Engineering an antibody Fv against a DUF4258 domain-containing protein

The target is a DUF4258 domain-containing protein from the TACK group.

Target sequence: MIIFTIHALERIKSRRISKDDVISCIENPDRTLKLNGMLRTVKREDNKVLVVICRKSNSDVIVITAYRSTKKRKYL

Starting Fv, with each chain numbered sequentially: VH: DVHLQESGPGLVKPSQSLSLTCYVTGYSITSGYDWTWIRQFPGNKLEWMGYISGGGVTDYNPSLKNRISITRDTSKNQFFLKLNSVTAEDTASYYCAAERNIGIGGFAYWGQGTTLTVSS VL: QIVLTQSPAIMSASPGEKVTLTCSASSTVDSSFLYWYQQKPGSSPKLWIYSASNLASGVPARFSGSGSGTSYSLTISSLEAEDGASYFCHQDVNDPTTFGGGTKLEIK

Predicted starting complex, target first:
Amino acid sequence: MIIFTIHALERIKSRRISKDDVISCIENPDRTLKLNGMLRTVKREDNKVLVVICRKSNSDVIVITAYRSTKKRKYL
Amino acid sequence: DVHLQESGPGLVKPSQSLSLTCYVTGYSITSGYDWTWIRQFPGNKLEWMGYISGGGVTDYNPSLKNRISITRDTSKNQFFLKLNSVTAEDTASYYCAAERNIGIGGFAYWGQGTTLTVSS
Amino acid sequence: QIVLTQSPAIMSASPGEKVTLTCSASSTVDSSFLYWYQQKPGSSPKLWIYSASNLASGVPARFSGSGSGTSYSLTISSLEAEDGASYFCHQDVNDPTTFGGGTKLEIK
Repeated sequence: MIIFTIHALERIKSRRISKDDVISCIENPDRTLKLNGMLRTVKREDNKVLVVICRKSNSDVIVITAYRSTKKRKYL
Repeated sequence: DVHLQESGPGLVKPSQSLSLTCYVTGYSITSGYDWTWIRQFPGNKLEWMGYISGGGVTDYNPSLKNRISITRDTSKNQFFLKLNSVTAEDTASYYCAAERNIGIGGFAYWGQGTTLTVSS
Repeated sequence: QIVLTQSPAIMSASPGEKVTLTCSASSTVDSSFLYWYQQKPGSSPKLWIYSASNLASGVPARFSGSGSGTSYSLTISSLEAEDGASYFCHQDVNDPTTFGGGTKLEIK
């Protein structure tokens, strides 16, 4: 299950990122980095990437934040 | 759900390249899985070699990164391992496997494995 | 990268005995990313325990997993003959993902 905290919902709304885009980036990423139990999933968009930071708790995924970046090489 | 099967030559000479194919059915390799090669040495030690993601991004074990290449053909739903400059130390059973970063996680799907011997 | 150490490398036990296999990590592992695999000769590894303590589908109830941080274990409460296999722990908390060296469990 993918869970959005209240703070995660506020962040993605303020950045004009839809929940569906975040879910797609988690379920079908172009790249996933794993560090200290955190997941960073990245998915290509036209001129940018969507980056999602989440934590896995058992089999659930808790969304912490998401943002877009033009720095494709940094994330892929 | 996902079925994987390896195919390769069985025997390769030192200094040559090994090439393996993983045939995938039941799921598209463009999906959110990391399409992975894992090998098992004599003596049972497992080594993660690297993957190609559903988005076509590769990541490799640092110990292999100058010798390894993982590629895919999405129209055939296959992904490939190439390992250059092999020595007897590359003799192992080679598995393809699939991992996802959500749900249960881990390597839930493995091929049967194919043994590759490096010998003169 | 995180090194997983399994000891002993080879263990012998008789049917009916309680067996505990250990896995030590060189740094902290979030238990959600700690896995165990069972492998019988001639077969590929099978996911056996996920998230340190959850049994994969079809795994007998005599198996359990426990631990946190740097210390994890797999326990068989009453050994059966079919439990003779190699058992591997696996961490996916940090890239690169790594496996322990395995414990081969031999039935006396």

Nothing here is measured experimentally; all structures and binding outcomes are computational predictions.

1. Computationally, the mutant carrying heavy-chain G32->P binds far less favorably than the template, meaning the best design so far. In CDR-H1, G32 makes a backbone hydrogen bond to target N28, whereas the mutant has no reliable pose. Proline restricts the backbone and lacks an amide hydrogen, either of which could disturb this contact. The swap is dropped.

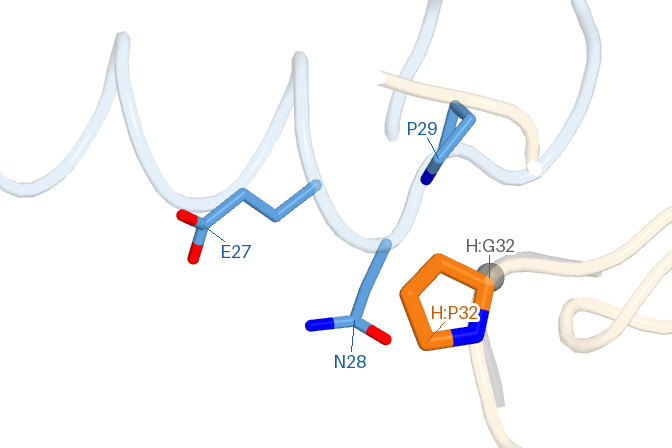
Heavy-chain G32->P, laid onto the template's pose near target E27, N28 and P29, with the old side chain gray, the new one orange and target residues blue. These views use one predicted model apiece and draw its polar contacts as dashes; a bond that most other predictions lack is treated as absent in the text.

2. Introduce heavy-chain G103->R/light-chain D95->S and what you get is a predicted improvement in binding. In CDR-H3, arginine keeps glycine's backbone hydrogen bond to target K56 and adds a salt bridge to E27, on a target helix. In CDR-L3, serine gives up aspartate's hydrogen bonds to the backbone of target K34. Elsewhere, heavy-chain Y51 gains a bond to the backbone of target T32, while heavy-chain D59 loses its salt bridge to target R31. The new charge pair may explain the gain, but neither swap is tested alone. This mutant becomes the template.

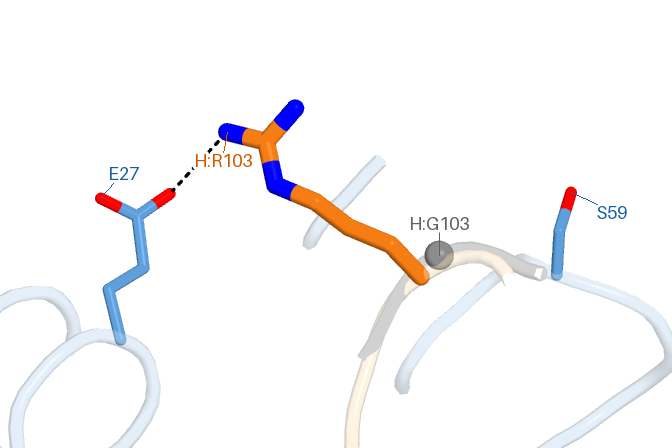
Heavy-chain G103->R with target E27 and S59.

3. Heavy-chain V57->Y, applied to this binder, yields a tighter predicted binder of the target. Valine in CDR-H2 packs against target R31 and L76. Tyrosine keeps both contacts, extends to D30 and hydrogen-bonds to R44, which heavy-chain G55 releases. Heavy-chain T58 also gains a backbone bond to target R31. A broad ring with a polar tip seems well suited to these long, charged side chains. The swap joins the template.

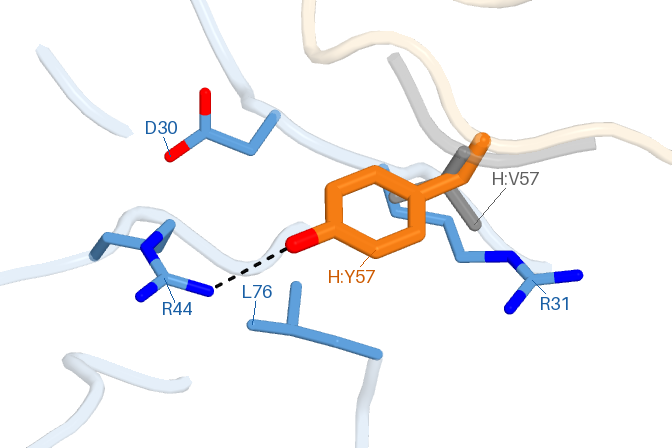
Heavy-chain V57->Y with target D30, R31, R44 and L76.

4. For light-chain D92->R, the model expects binding to fall sharply. D92 in CDR-L3 packs against target K34 and forms a salt bridge with it. The mutant cannot be placed with confidence, plausibly because reversing the charge sets arginine against lysine. The template keeps D92.

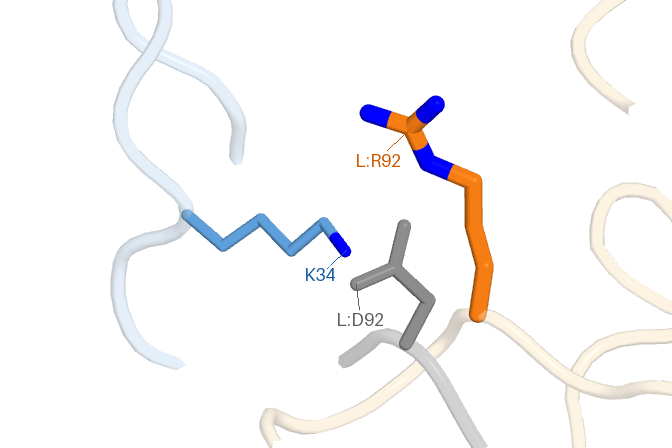
Light-chain D92->R with target K34.

5. The predicted outcome for heavy-chain G32->K/light-chain S51->G, compared with the template, is a large loss. Lysine retains the backbone bond to target N28 and adds packing there. Glycine in CDR-L2, however, loses serine's packing and hydrogen bond at target loop residue N58. That loss could be responsible, as could an intolerance of anything but glycine at heavy-chain 32. Neither swap is kept.

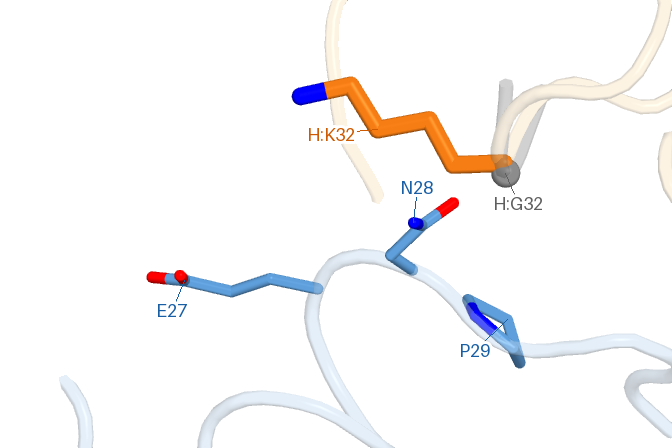
Heavy-chain G32->K with target E27, N28 and P29.

6. In the computational screen, heavy-chain Y57->S/I104->V is predicted to weaken binding greatly. Serine removes the ring that contacts target D30, R31, R44 and L76. Valine shortens a CDR-H3 residue whose backbone bonds to target K56. With no dependable pose, the two effects cannot be separated, and the template stands.

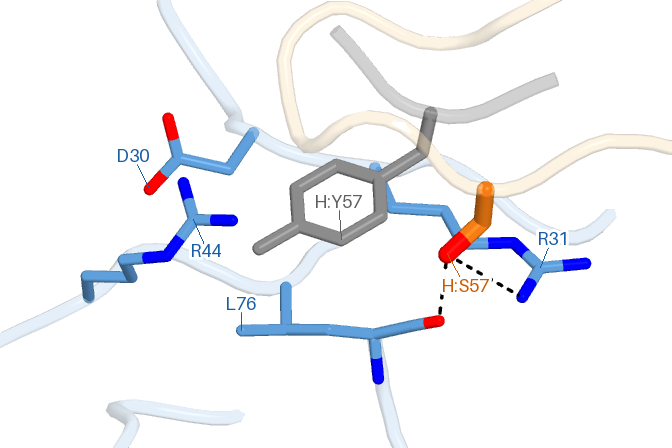
Heavy-chain Y57->S with target D30, R31, R44 and L76.

7. Computationally, the binder carrying heavy-chain Y57->S/light-chain N94->S compares very unfavorably with the template. Besides the tyrosine, it loses a CDR-L3 asparagine that hydrogen-bonds to both the backbone and side chain of target N36. Serine may be too short for either role, although the pose is too uncertain to tell. Both swaps are discarded.

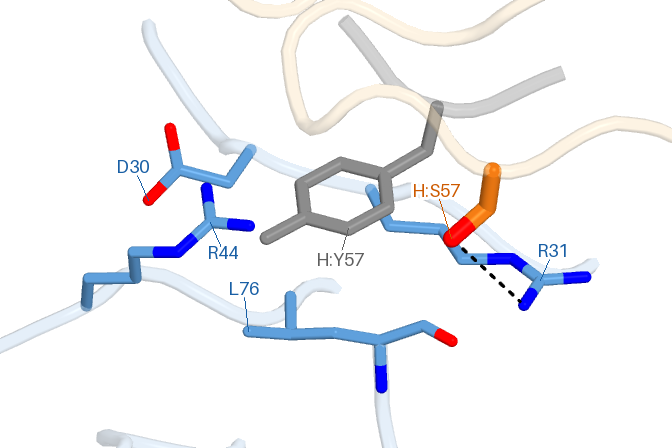
Heavy-chain Y57->S with target D30, R31, R44 and L76.

8. Introduce light-chain D92->E and the prediction is a decline in binding. Glutamate preserves the salt bridge to target K34 but not aspartate's packing against it. Heavy-chain N101 gains contacts with that lysine, while heavy-chain I102 loses a backbone bond to target K56. Charge alone seems insufficient here, and the shorter acid probably fits better. D92 stays.

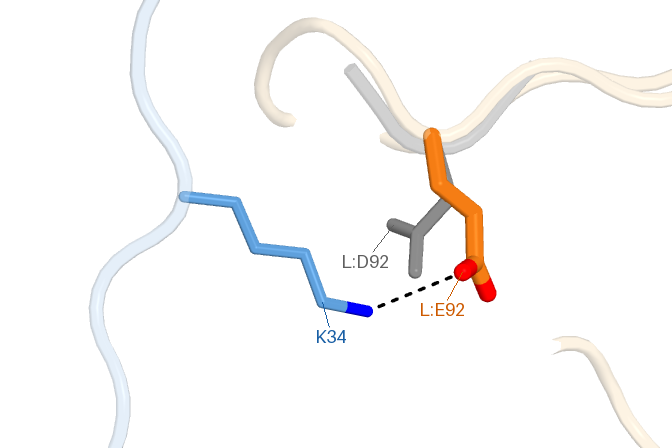
Light-chain D92->E with target K34.

9. Heavy-chain R103->N/light-chain D92->E yields a much looser binder in the model. Glutamate again pairs with target K34. Asparagine loses arginine's salt bridge to target E27 and its backbone bond to K56, and only grazes the surface. Since D92->E alone costs less on the same template, the long, positive side chain at heavy-chain 103 appears to matter. The mutant is set aside.

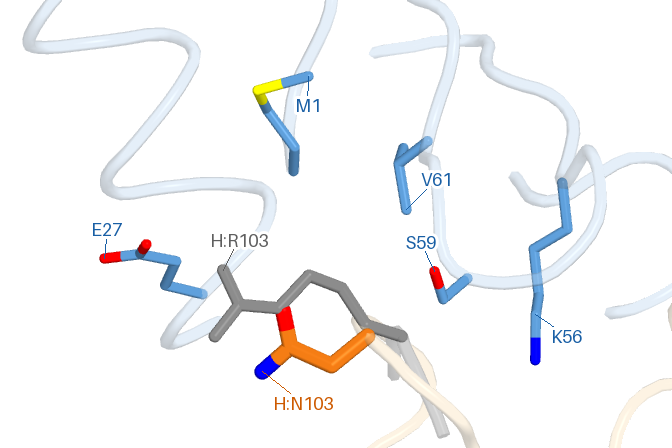
Heavy-chain R103->N with target M1, E27, K56, S59 and V61.

10. For light-chain D30->E, binding is expected to fall. Aspartate in CDR-L1 packs against target loop residue G37, while glutamate only brushes G37 and K56. Light-chain S32 gains a backbone bond to target K56, but light-chain S51 stops packing against target N58. The extra methylene may spoil a close fit without supplying a salt bridge. The template is unchanged.

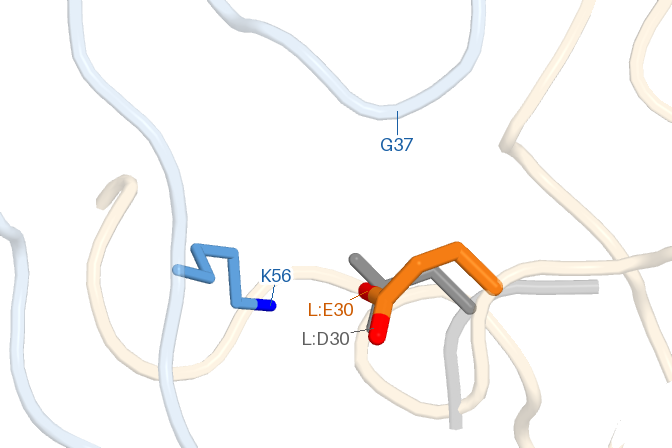
Light-chain D30->E with target G37 and K56.

11. The computed outcome for heavy-chain E99->Q/N101->F, relative to the template, is a gain. Glutamine surrenders the CDR-H3 salt bridge to target K34. At heavy-chain 101, where asparagine has no lasting contact, phenylalanine packs against target I26, T32, L39 and T41. It also makes a backbone bond to target K56, as heavy-chain I102 and I104 lose theirs. Covering this largely nonpolar patch between helix and strands plausibly outweighs the lost charge pair, though neither swap is isolated. Both enter the template.

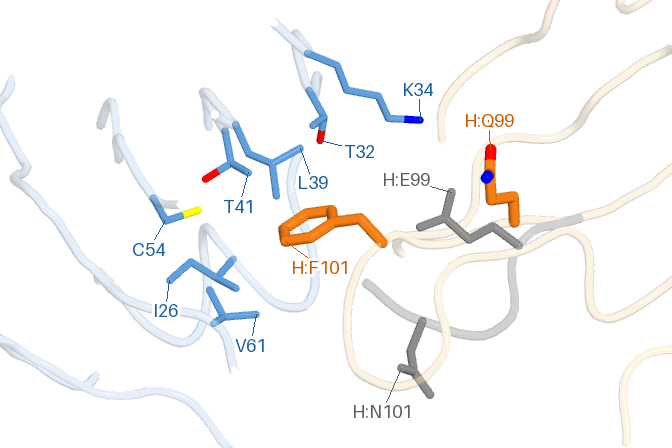
Heavy-chain E99->Q/N101->F, with the old binder laid onto the new pose, beside target I26, T32, K34, L39, T41, C54 and V61.

12. Heavy-chain Y57->S/light-chain S95->D is predicted to weaken binding severely. The restored aspartate engages target K34 through hydrogen bonds, packing and a salt bridge, where serine hardly reaches it. Heavy-chain S57 bonds to the backbone of target D30 and packs against R31, but loses R44 and L76. The richer contact with K34 apparently cannot make up for the missing ring. Neither swap is retained.

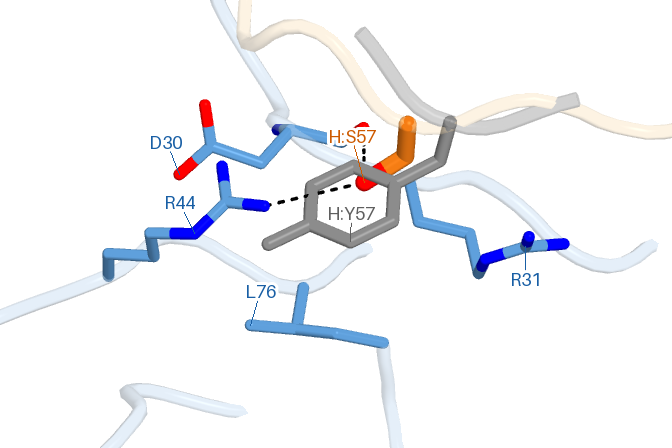
Heavy-chain Y57->S with target D30, R31, R44 and L76.

13. Computationally, the mutant carrying heavy-chain Y57->S/D59->L binds far less favorably than the template. Serine offers only a hydrogen bond to the backbone of target D30. At heavy-chain 59, also in CDR-H2, neither aspartate nor leucine holds a stable contact. The lost tyrosine packing is therefore the likelier cause, and the template remains.

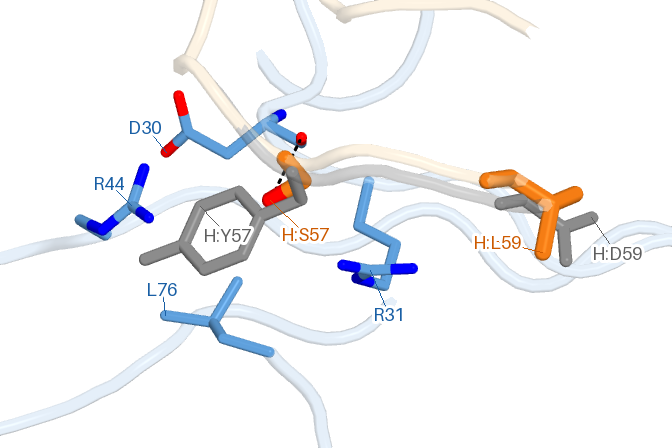
Heavy-chain Y57->S/D59->L with target D30, R31, R44 and L76.

14. Introduce heavy-chain Y51->I and you get essentially no shift in predicted binding. Isoleucine in CDR-H2 loses tyrosine's hydrogen bond to the backbone of target T32. Meanwhile, heavy-chain G55 gains backbone bonds to target D30 and R44, and heavy-chain I102 packs against target V61. The tyrosine's bond seems dispensable, or is offset by these gains. The template keeps Y51.

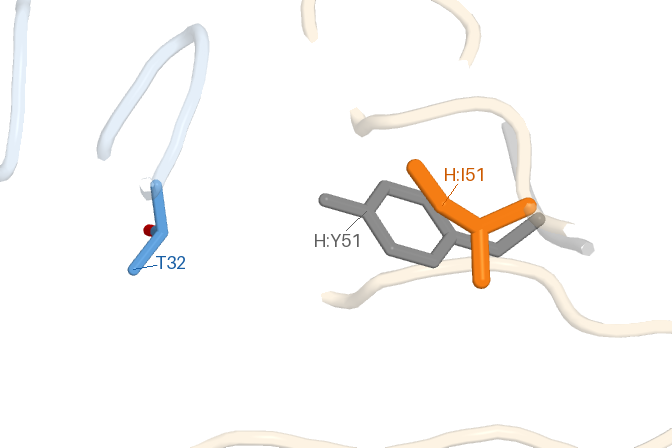
Heavy-chain Y51->I with target T32.

15. Light-chain S95->D/P96->L yields a looser predicted binder. Aspartate improves on serine's faint contact, packing against target L33 and bonding to the backbone of K34. Neither residue at light-chain 96 touches the target steadily. Yet light-chain V93 and S32 lose bonds to the backbones of target N36 and N58, respectively. Removing proline may reshape CDR-L3, but the swaps' effects cannot be told apart. Both are dropped.

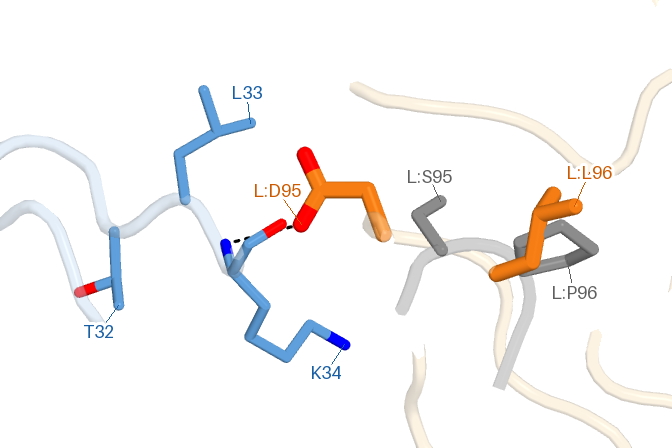
Light-chain S95->D/P96->L with target T32, L33 and K34.

16. For heavy-chain Y57->S alone, the model expects binding to fall steeply. Serine bonds to the backbone of target D30 and packs against R31, but tyrosine's packing on D30 and L76 and its bond to R44 are gone. This swap could thus account for the earlier losses that include it, leaving its partners' effects uncertain. Y57 stays.

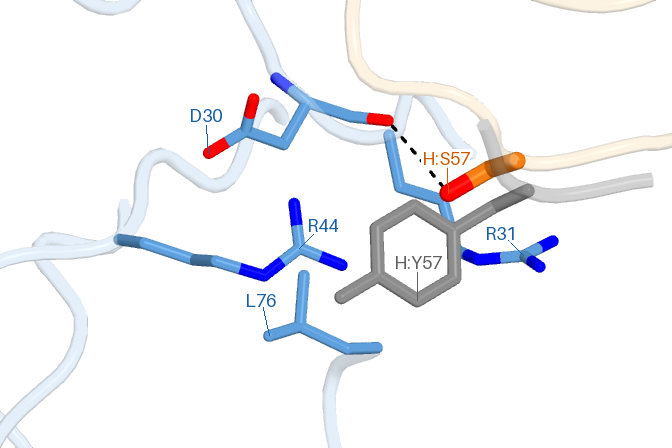
Heavy-chain Y57->S with target D30, R31, R44 and L76.

17. The predicted outcome for heavy-chain R100->W/light-chain V93->L is a large loss against the template. Tryptophan in CDR-H3 keeps a hydrogen bond to the backbone of target E27 and adds packing. Leucine still touches target N36, but loses valine's packing on G37 and its backbone bonds to both residues. Heavy-chain F101 also loses contact with target T32 and K56. Either larger side chain might displace the loops, and neither is kept.

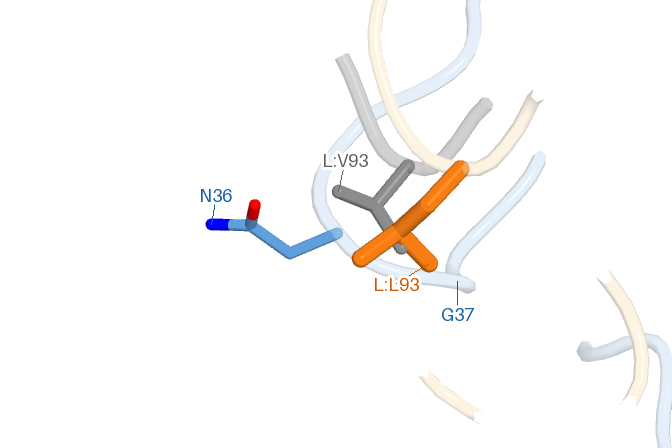
Light-chain V93->L with target N36 and G37.

The best design overall is mutant 11, which carries heavy-chain V57->Y/E99->Q/N101->F/G103->R and light-chain D95->S. It is predicted to bind far better than the starting Fv, with a confidently modelled interface.

Final sequence: VH: DVHLQESGPGLVKPSQSLSLTCYVTGYSITSGYDWTWIRQFPGNKLEWMGYISGGGYTDYNPSLKNRISITRDTSKNQFFLKLNSVTAEDTASYYCAAQRFIRIGGFAYWGQGTTLTVSS VL: QIVLTQSPAIMSASPGEKVTLTCSASSTVDSSFLYWYQQKPGSSPKLWIYSASNLASGVPARFSGSGSGTSYSLTISSLEAEDGASYFCHQDVNSPTTFGGGTKLEIK

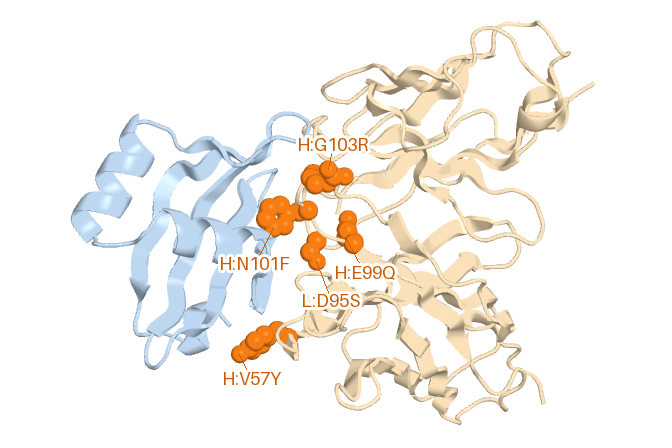
The final complex, with the target pale blue, the binder pale orange and side chains that differ from the start as orange spheres.

For this target, the predictions most clearly favor tyrosine at heavy-chain 57, spanning target D30, R31, R44 and L76, and aspartate at light-chain 92, paired with target K34. Paired swaps also support phenylalanine at heavy-chain 101, over target I26, T32, L39 and T41, and arginine at heavy-chain 103. That arginine bonds through its backbone to target K56, although its salt bridge to E27 does not persist in the final model.

Around this core, the favored design keeps compact residues against the target's loops: heavy-chain G32 at N28, light-chain D30, V93 and N94 around N36 and G37, and light-chain S51 at N58. Heavy-chain 51 tolerates isoleucine. The predictions argue against serine at heavy-chain 57, proline at heavy-chain 32, a positive charge at light-chain 92, and lengthening the acid at light-chain 30 or 92.